Side-chain edits in a minibinder against a mannose-6-phosphate isomerase type II C-terminal domain-containing protein

The target sequence, possibly a single domain of the protein, is MSLERSDRPWGNYEVLLETSTHKIKTITVKPGARLSLQRHQKRAEHWFIVSGTALVTIAENKFEKTANSSVDIEIGQLHRIENIGRTDLIFIEVQTGTYFGEDDIERVEDDFGRA

The starting binder, of 87 residues, is QKKIYLAEFFANLDPEYVKVLKESENAAKFFKSYPEELEKKKTPEEQDKSFLKNVFGVFKKLKEGKISGEDGIDLIKAMAELLKAFQ

A model of the two together, with the target as the first chain:
């Protein structure tokens, strides 16, 4: 059972746990969709790819990632994940920090007009 | 009805224990026996660190091919439910 489920144009996420120092989500991204290009100043993130094929952007670099690979995102780094496969992309996001509010998120590019 | 101790669950990270949870109408009560006292003695900070260590333990099992992706997610969900039940 999850704390929160949110449907988004690109897919959905489920919050599995939130404590004062960690927040954990499962995130599902539809084929061909991508999240906003964003950064945040009060948390770092670890992404573990459970299934699917991702194109991951970190700052100016892009990497292809598949199941059982991982990505670390440092505080302040621009980042995005895109599902470049034909099935759902599923990953686990572990946020580490002291503040996880949405007002810490700066969206630089957004296919869905939220930037 | 099989008893599952919190310490045994986290020591093994075995998806079959999640199946036992799903089959039990009183899963939260079942997990509150002896392991509850051990978890209640930890500070919130110690509980958070222990939980995160176990999450990365699940990632290690996934990388090693020992469990499926679905089982890994189920394990993390079960661990989160257990932590909430002891708070």
């Amino acid at each position: 059972m999850s704390l929160e489920r949110s449907d988004r144009p690109w897919g959905n996420y489920e919050v599995l746990l939130e404590t004062s120092t960690h927040k954990i989500k499962t995130i599902t991204v539809k084929p061909g969709a991508r999240l906003s290009l964003q950064r945040h100043q009060k948390r770092a993130e670890h992404w573990f790819i459970v299934s699917g094929t991702a194109l991951v952007t970190i700052a100016e670099n892009k990497f292809e990632k598949t199941a059982n690979s991982s990505v670390d995102i440092e505080i302040g780094q621009l980042h995005r994940i895109e599902n470049i496969g034909r099935t759902d992309l599923i990953f686990i996001e572990v946020q580490t920090g002291t503040y996880f509010g949405e007002d810490d998120i700066e969206r630089v590019e957004d296919d869905f007009g939220r930037a | 009805q099989k008893k599952i101790y919190l310490a045994e669950f986290f020591a093994n990270l075995d998806p079959e224990y999640v199946k036992v949870l799903k089959e039990s109408e009183n899963a939260a009560k079942f997990f509150k026996s002896y392991p509850e006292e051990l978890e209640k003695k930890k500070t919130p900070e110690e509980q958070d660190k222990s939980f995160l260590k176990n999450v990365f333990g699940v990632f290690k099992k996934l990388k090693e091919g020992k469990i499926s992706g679905e089982d890994g997610i189920d394990l993390i969900k079960a661990m989160a439910e257990l932590l909430k039940a002891f708070q």

The site is a largely nonpolar face of the target's strands, including Leu16, Leu17, Ile24, Phe48, Val50, Ile92 and Val94. Its polar residues include Glu14, His22, His46 and a loop from Thr19 to Thr21. The binder lays its fourth and fifth helices against this face, and all edits are to the binder. Every structure and effect described here comes from computation, without experimental confirmation.

The first design, p.Glu81Ala, is predicted to boost binding over the starting binder and is carried forward. Glu81, on the fifth helix, rests against the target's Met1, which alanine only grazes, and the binder's Asp48 loses a hydrogen bond to the target's Thr19. These losses do not explain the gain, although alanine's preference for helices may contribute.

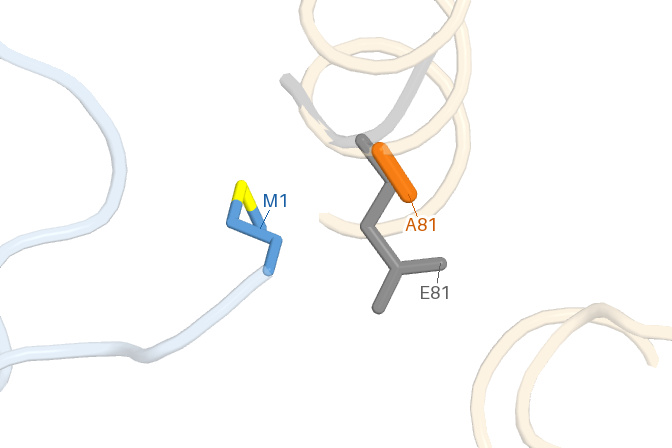
The edit p.Glu81Ala beside the target's Met1, with the old side chain in gray, the new one in orange and target residues in blue. Each close-up shows one of several predicted models, with close polar atoms joined by dashes; only those that persist from model to model count as bonds in the text.

With p.Tyr17Glu + p.Phe51Ala + p.Phe59His + p.Lys77Arg, predicted binding is greatly diminished relative to the best design so far. No reliable complex emerges. Beforehand, Phe51 covers the target's Leu17 and Ile24, Phe59 lies on its His46, Phe48, Ile92 and Val94, and Lys77 forms a salt bridge with its Glu14. Polar histidine may suit that mostly oily patch poorly, but the edits cannot be judged separately.

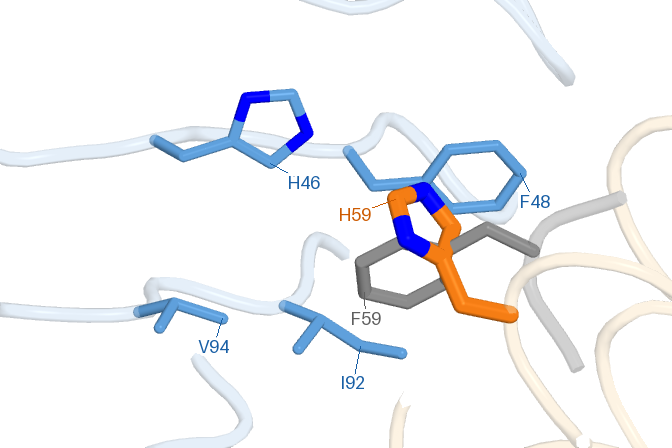
The edit p.Phe59His with the target's His46, Phe48, Ile92 and Val94.

The combination p.Phe56Val + p.Leu62Ala + p.Lys63Leu + p.Ile76Ala is predicted to diminish binding sharply, again leaving the placement uncertain. In the unedited binder, Phe56 meets the target's His46, Leu62 and Lys63 its Phe48, and Ile76 its Leu16. Shrinking several nonpolar side chains together probably removes too much packing surface.

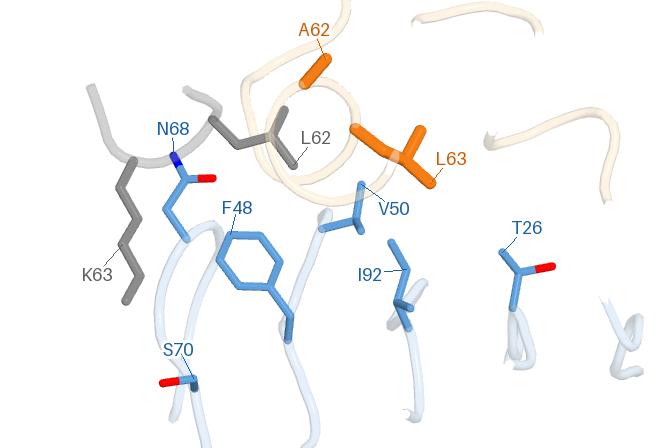
The edits p.Lys63Leu and p.Leu62Ala, laid onto the earlier pose, near the target's Phe48, Asn68 and Ser70.

Next, p.Ser50Val + p.Ala78Leu + p.Lys84Leu is predicted to boost binding and becomes the best design so far. Binder positions 50 and 78 make no lasting contact with the target before or after. On the fifth helix, Leu84 takes over from lysine against the target's Leu17. Pairing leucine with leucine plausibly helps by removing a charge from a nonpolar contact, though the other edits may share the credit.

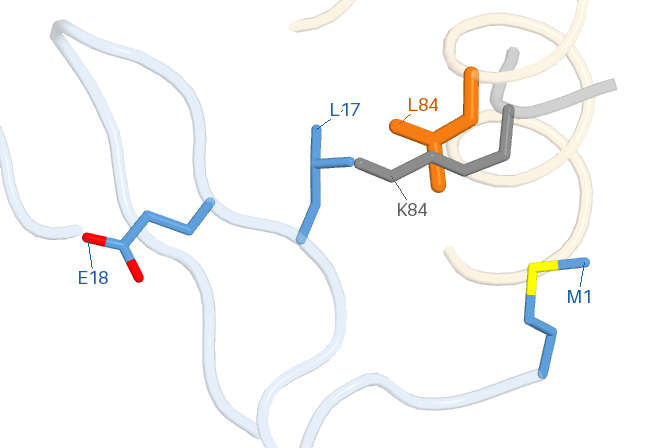
The edit p.Lys84Leu with the target's Met1, Leu17 and Glu18.

For p.Lys41Ala + p.Asp48Gln + p.Phe51Gln + p.Leu62Met, the prediction is a boost in binding, and these edits are also kept. On the fourth helix, Asp48 merely leans on the target's Thr19, whereas the longer Gln48 hydrogen-bonds to Thr19, Ser20 and Thr21, including the backbone of Thr21. Gln51 gives up the target's Ile24, keeps Leu17 and adds a hydrogen bond to His22. Met62 stays on the target's Phe48, the binder's Lys63 gains a hydrogen bond to the target's Ser70, and loop position 41 remains clear of the interface. Glutamine both donates and accepts hydrogen bonds, which may suit this polar edge, although no edit is tested alone.

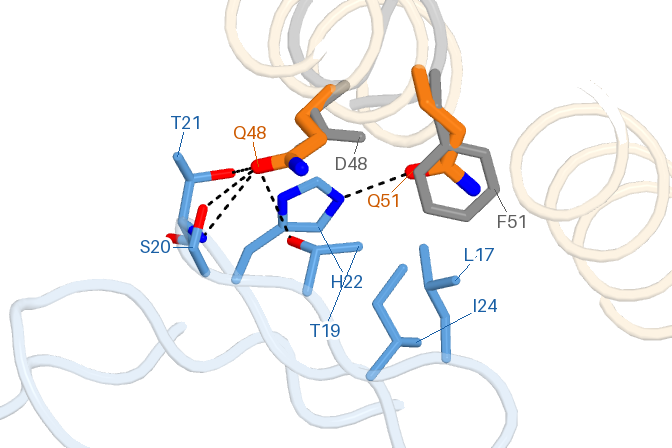
The edits p.Asp48Gln and p.Phe51Gln with the target's Leu17, Thr19, Ser20, Thr21, His22 and Ile24.

On its own, p.Met62Phe is predicted to diminish binding greatly. Methionine packs against the target's Phe48, but phenylalanine finds no stable partner. The binder shifts, parting its Lys63 from the target's Ser70 and its Ile73 from the target's Val50. A rigid ring apparently fits poorly where leucine and methionine are both accommodated.

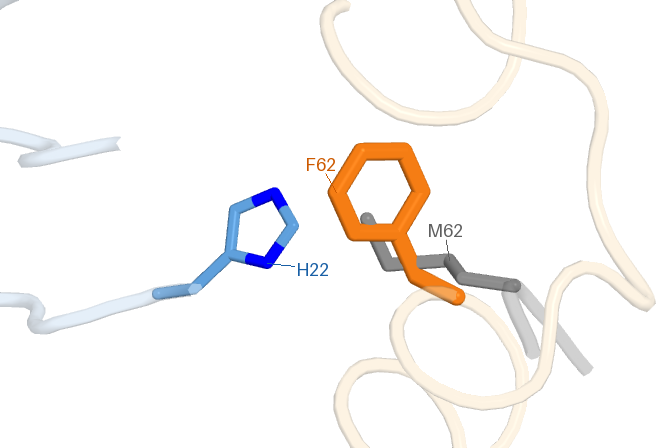
The edit p.Met62Phe, with the old binder laid onto the new pose and the target's His22 drawn.

The single edit p.Lys77Ala brings a large predicted drop in binding. Lysine, on the fifth helix, pairs its charge with the target's Glu14 and rests its hydrocarbon stem on Leu16. Alanine does neither, and in a displaced pose it only brushes the patch around the target's Phe48. The binder's Gln48 and Lys63 also lose hydrogen bonds, suggesting that Lys77 helps hold the whole binder in register.

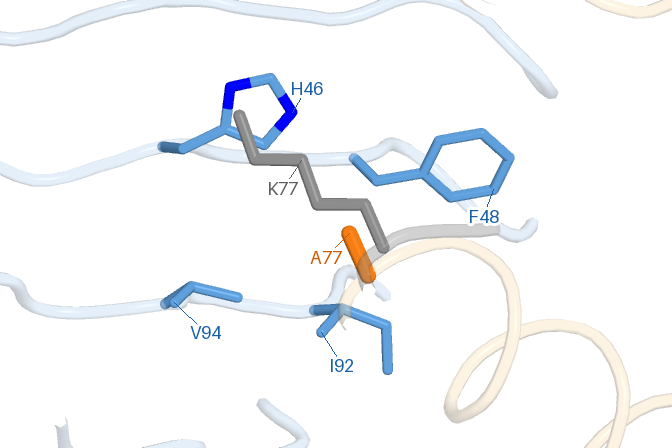
The edit p.Lys77Ala, with the old binder laid onto the new pose, near the target's His46, Phe48, Ile92 and Val94.

The design p.Tyr17Leu + p.Phe56Leu + p.Gly69Asn + p.Lys77Leu is predicted to diminish binding markedly. Leu77 packs on the target's Met1 and Leu16 but cannot form the salt bridge. On the second helix, position 17 loses tyrosine's packing and hydrogen bond with the target's Met1, while Leu56 scarcely reaches its His46. Asn69 gains a hydrogen bond to the backbone of the target's Val50, evidently too little compensation. The result is consistent with a need for charge at position 77, without isolating it.

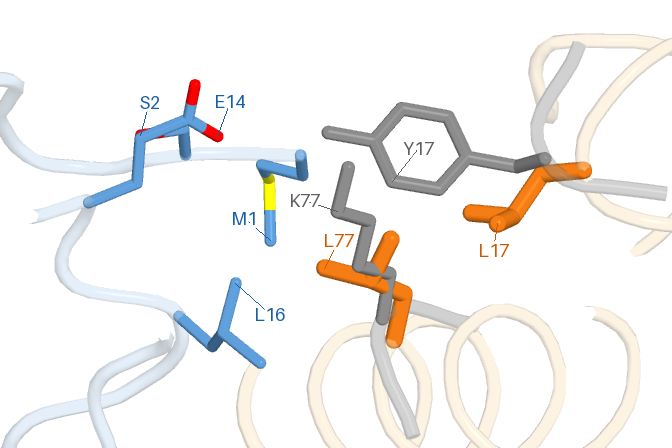
The edits p.Lys77Leu and p.Tyr17Leu with the target's Met1, Ser2, Glu14 and Leu16.

With p.Phe10Leu + p.Gln48Asp + p.Ala81Pro, binding is predicted to diminish steeply. Asp48 keeps a hydrogen bond to the target's Ser20 but loses those to Thr19 and Thr21. Positions 10 and 81 have no persistent target contact, yet proline may distort the fifth helix, which would explain why the binder's Leu83 and Leu84 leave the target's Leu17.

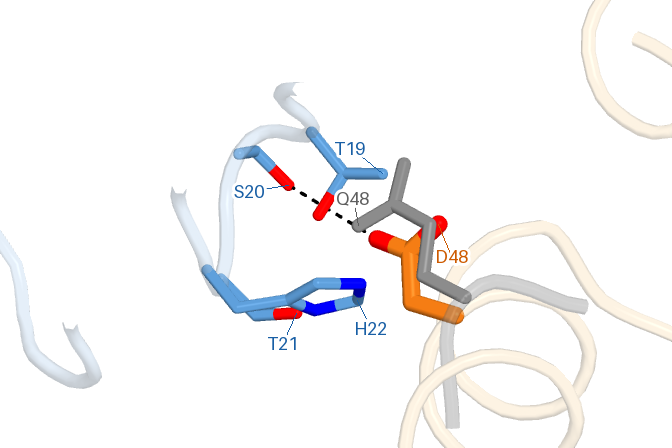
The edit p.Gln48Asp with the target's Thr19, Ser20, Thr21 and His22.

The edits p.Glu45Asp + p.Gln48Glu + p.Gln51Lys greatly diminish predicted binding. Glu48 still touches the target's Thr19 but makes no hydrogen bonds to the loop, Lys51 keeps the target's Leu17 but loses His22, and position 45 loses a marginal contact with its Ser20. Glutamate matches glutamine in length but normally cannot donate a hydrogen bond, so reach alone seems insufficient.

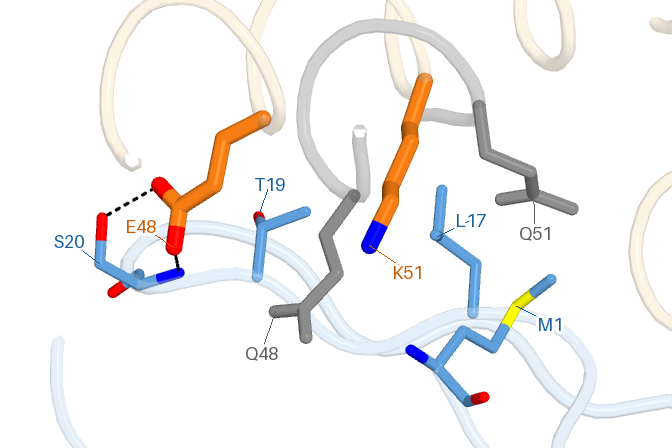
The edits p.Gln48Glu and p.Gln51Lys, with the old binder laid onto the new pose, near the target's Leu17, Thr19 and Ser20.

For p.Glu45Leu + p.Ile73Val + p.Ala80Ser, predicted binding falls far below that of the best design so far, and no dependable pose is found. Before the edits, Ile73 sits against the target's Thr26, Val50 and Ile92, and Ala80 against its Leu17. A shorter valine and a more polar serine could each weaken the fifth helix's nonpolar seat.

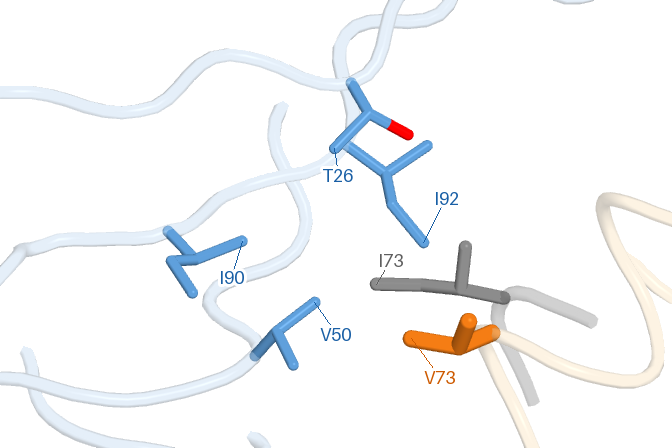
The edit p.Ile73Val with the target's Thr26, Val50, Ile90 and Ile92.

Alone, p.Phe59Tyr is predicted to diminish binding severely. Tyrosine, on the fourth helix, hydrogen-bonds to the target's His46 and stays on Phe48, but leaves Ile92 and Val94. The binder moves, gaining some packing elsewhere while its Gln48 loses hold of the target's Thr19 and Ser20. The added hydroxyl probably keeps the ring from settling on the nonpolar floor of the site.

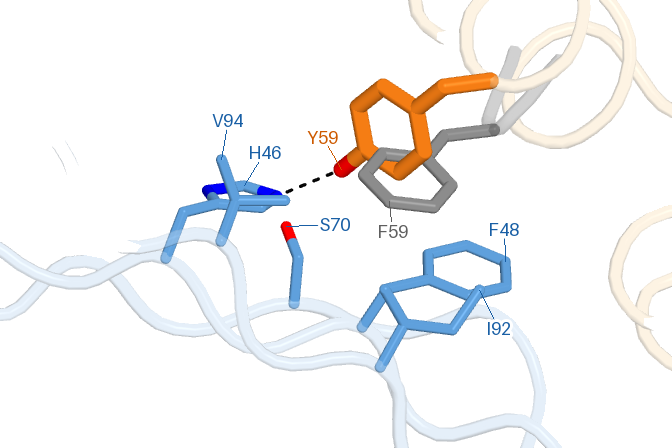
The edit p.Phe59Tyr with the target's His46, Phe48, Ser70, Ile92 and Val94.

The edit p.Gln48Arg leaves predicted binding essentially unchanged, and glutamine is retained. Arginine hydrogen-bonds to the target's Ser20 and Thr21 and packs on Thr19 and His22, giving up the bonds to Thr19 and the Thr21 backbone. Another long hydrogen-bond donor thus appears to serve this loop about equally well.

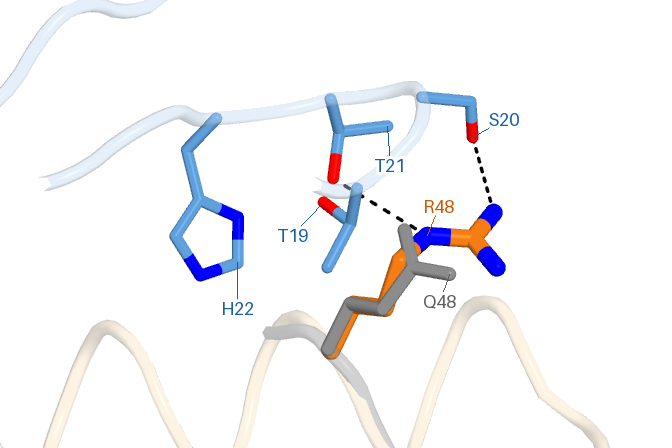
The edit p.Gln48Arg with the target's Thr19, Ser20, Thr21 and His22.

Together, p.Gln51Arg + p.Phe56Met + p.Ile73Ala are predicted to diminish binding heavily, with no trustworthy placement. They alter the side chains that meet the target's His22, His46 and Val50, respectively. Alanine probably leaves a gap where Ile73 packs, though its share of the loss is unknown.

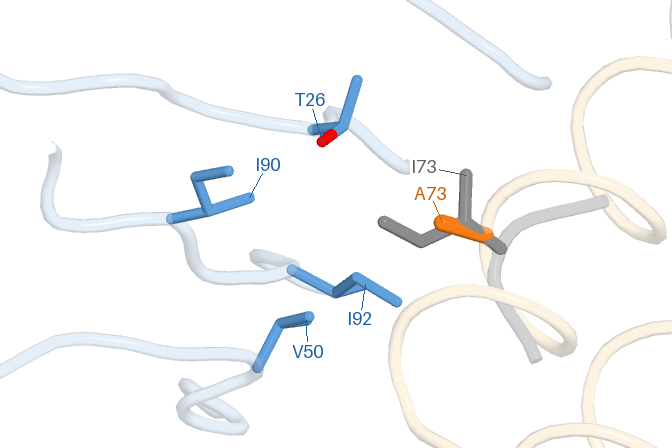
The edit p.Ile73Ala with the target's Thr26, Val50, Ile90 and Ile92.

With p.Glu45Leu + p.Gln48Val + p.Leu83Glu, the predicted loss of binding is large and the pose is unresolved. Valine's side chain cannot reproduce the hydrogen bonds from Gln48 to the target's loop, and Glu83 puts a charge where leucine meets the target's Leu17. Either change could contribute.

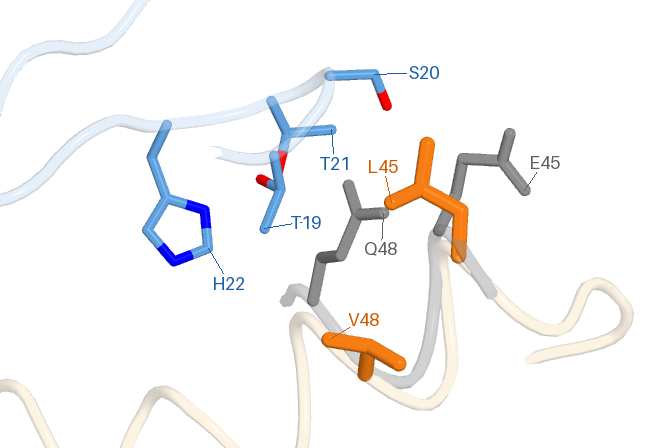
The edits p.Gln48Val and p.Glu45Leu, laid onto the earlier pose, near the target's Thr19, Ser20, Thr21 and His22.

The design p.Leu52Phe + p.Met62Ile + p.Ala80Gln is predicted to diminish binding greatly. Each position keeps its partner, the target's His22, Phe48 and Leu17 respectively, while Phe52 also reaches the target's Thr96 and Gln80 hydrogen-bonds to its Glu18 backbone. However, the binder's Lys63 loses the target's Phe48 and Ser70, and Gln48 loses the Thr21 backbone. Altered bulk may disturb the fit, but these contacts do not clearly account for so large a drop.

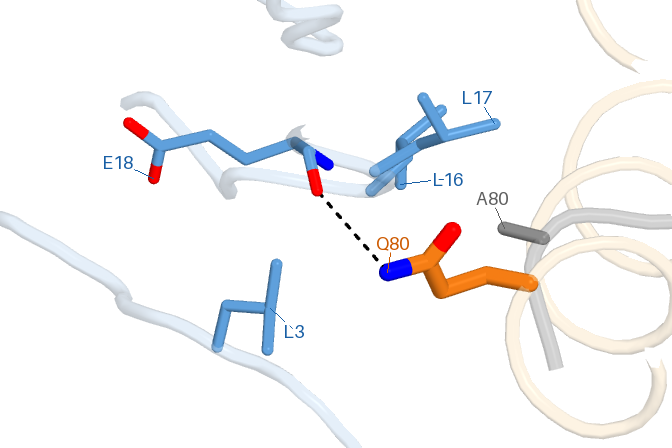
The edit p.Ala80Gln with the target's Leu3, Leu16, Leu17 and Glu18.

The best design overall is the fifth, which accumulates p.Lys41Ala + p.Asp48Gln + p.Ser50Val + p.Phe51Gln + p.Leu62Met + p.Ala78Leu + p.Glu81Ala + p.Lys84Leu. Its interface is modelled with confidence, and it is predicted to bind far better than the starting binder.

Its sequence is QKKIYLAEFFANLDPEYVKVLKESENAAKFFKSYPEELEKAKTPEEQQKVQLKNVFGVFKKMKEGKISGEDGIDLIKLMAALLLAFQ

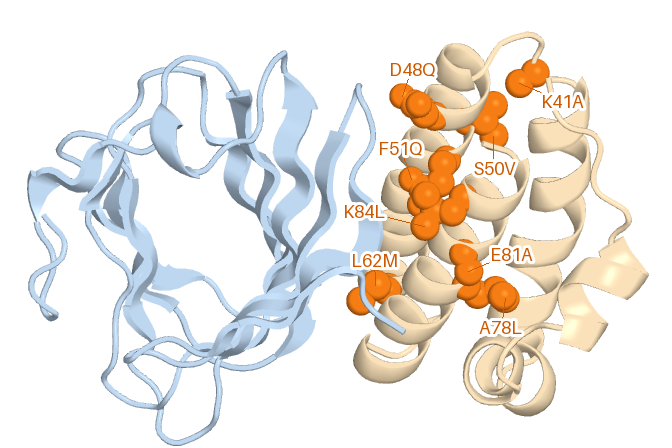
The whole final complex, with the target in pale blue, the binder in pale orange and side chains that differ from the start as orange spheres.

The predictions favor a closely fitted nonpolar center with specific polar contacts around it. Single edits give the firmest support, favoring phenylalanine at binder position 59 over the target's His46, Phe48, Ile92 and Val94, flexible methionine at 62 against its Phe48, and lysine at 77 beside its Glu14. Position 48 suits a long hydrogen-bond donor, glutamine or arginine, facing the target's Thr19 to Thr21. Combined edits more tentatively favor the binder's Gln51 at the target's His22, full-sized Phe56 and Ile73, and nonpolar residues at 80, 83 and 84 around the target's Leu17. The predictions argue against a hydroxyl at binder position 59, a ring at 62 and loss of the lysine at 77, and less certainly against acids at 48 or proline in the fifth helix.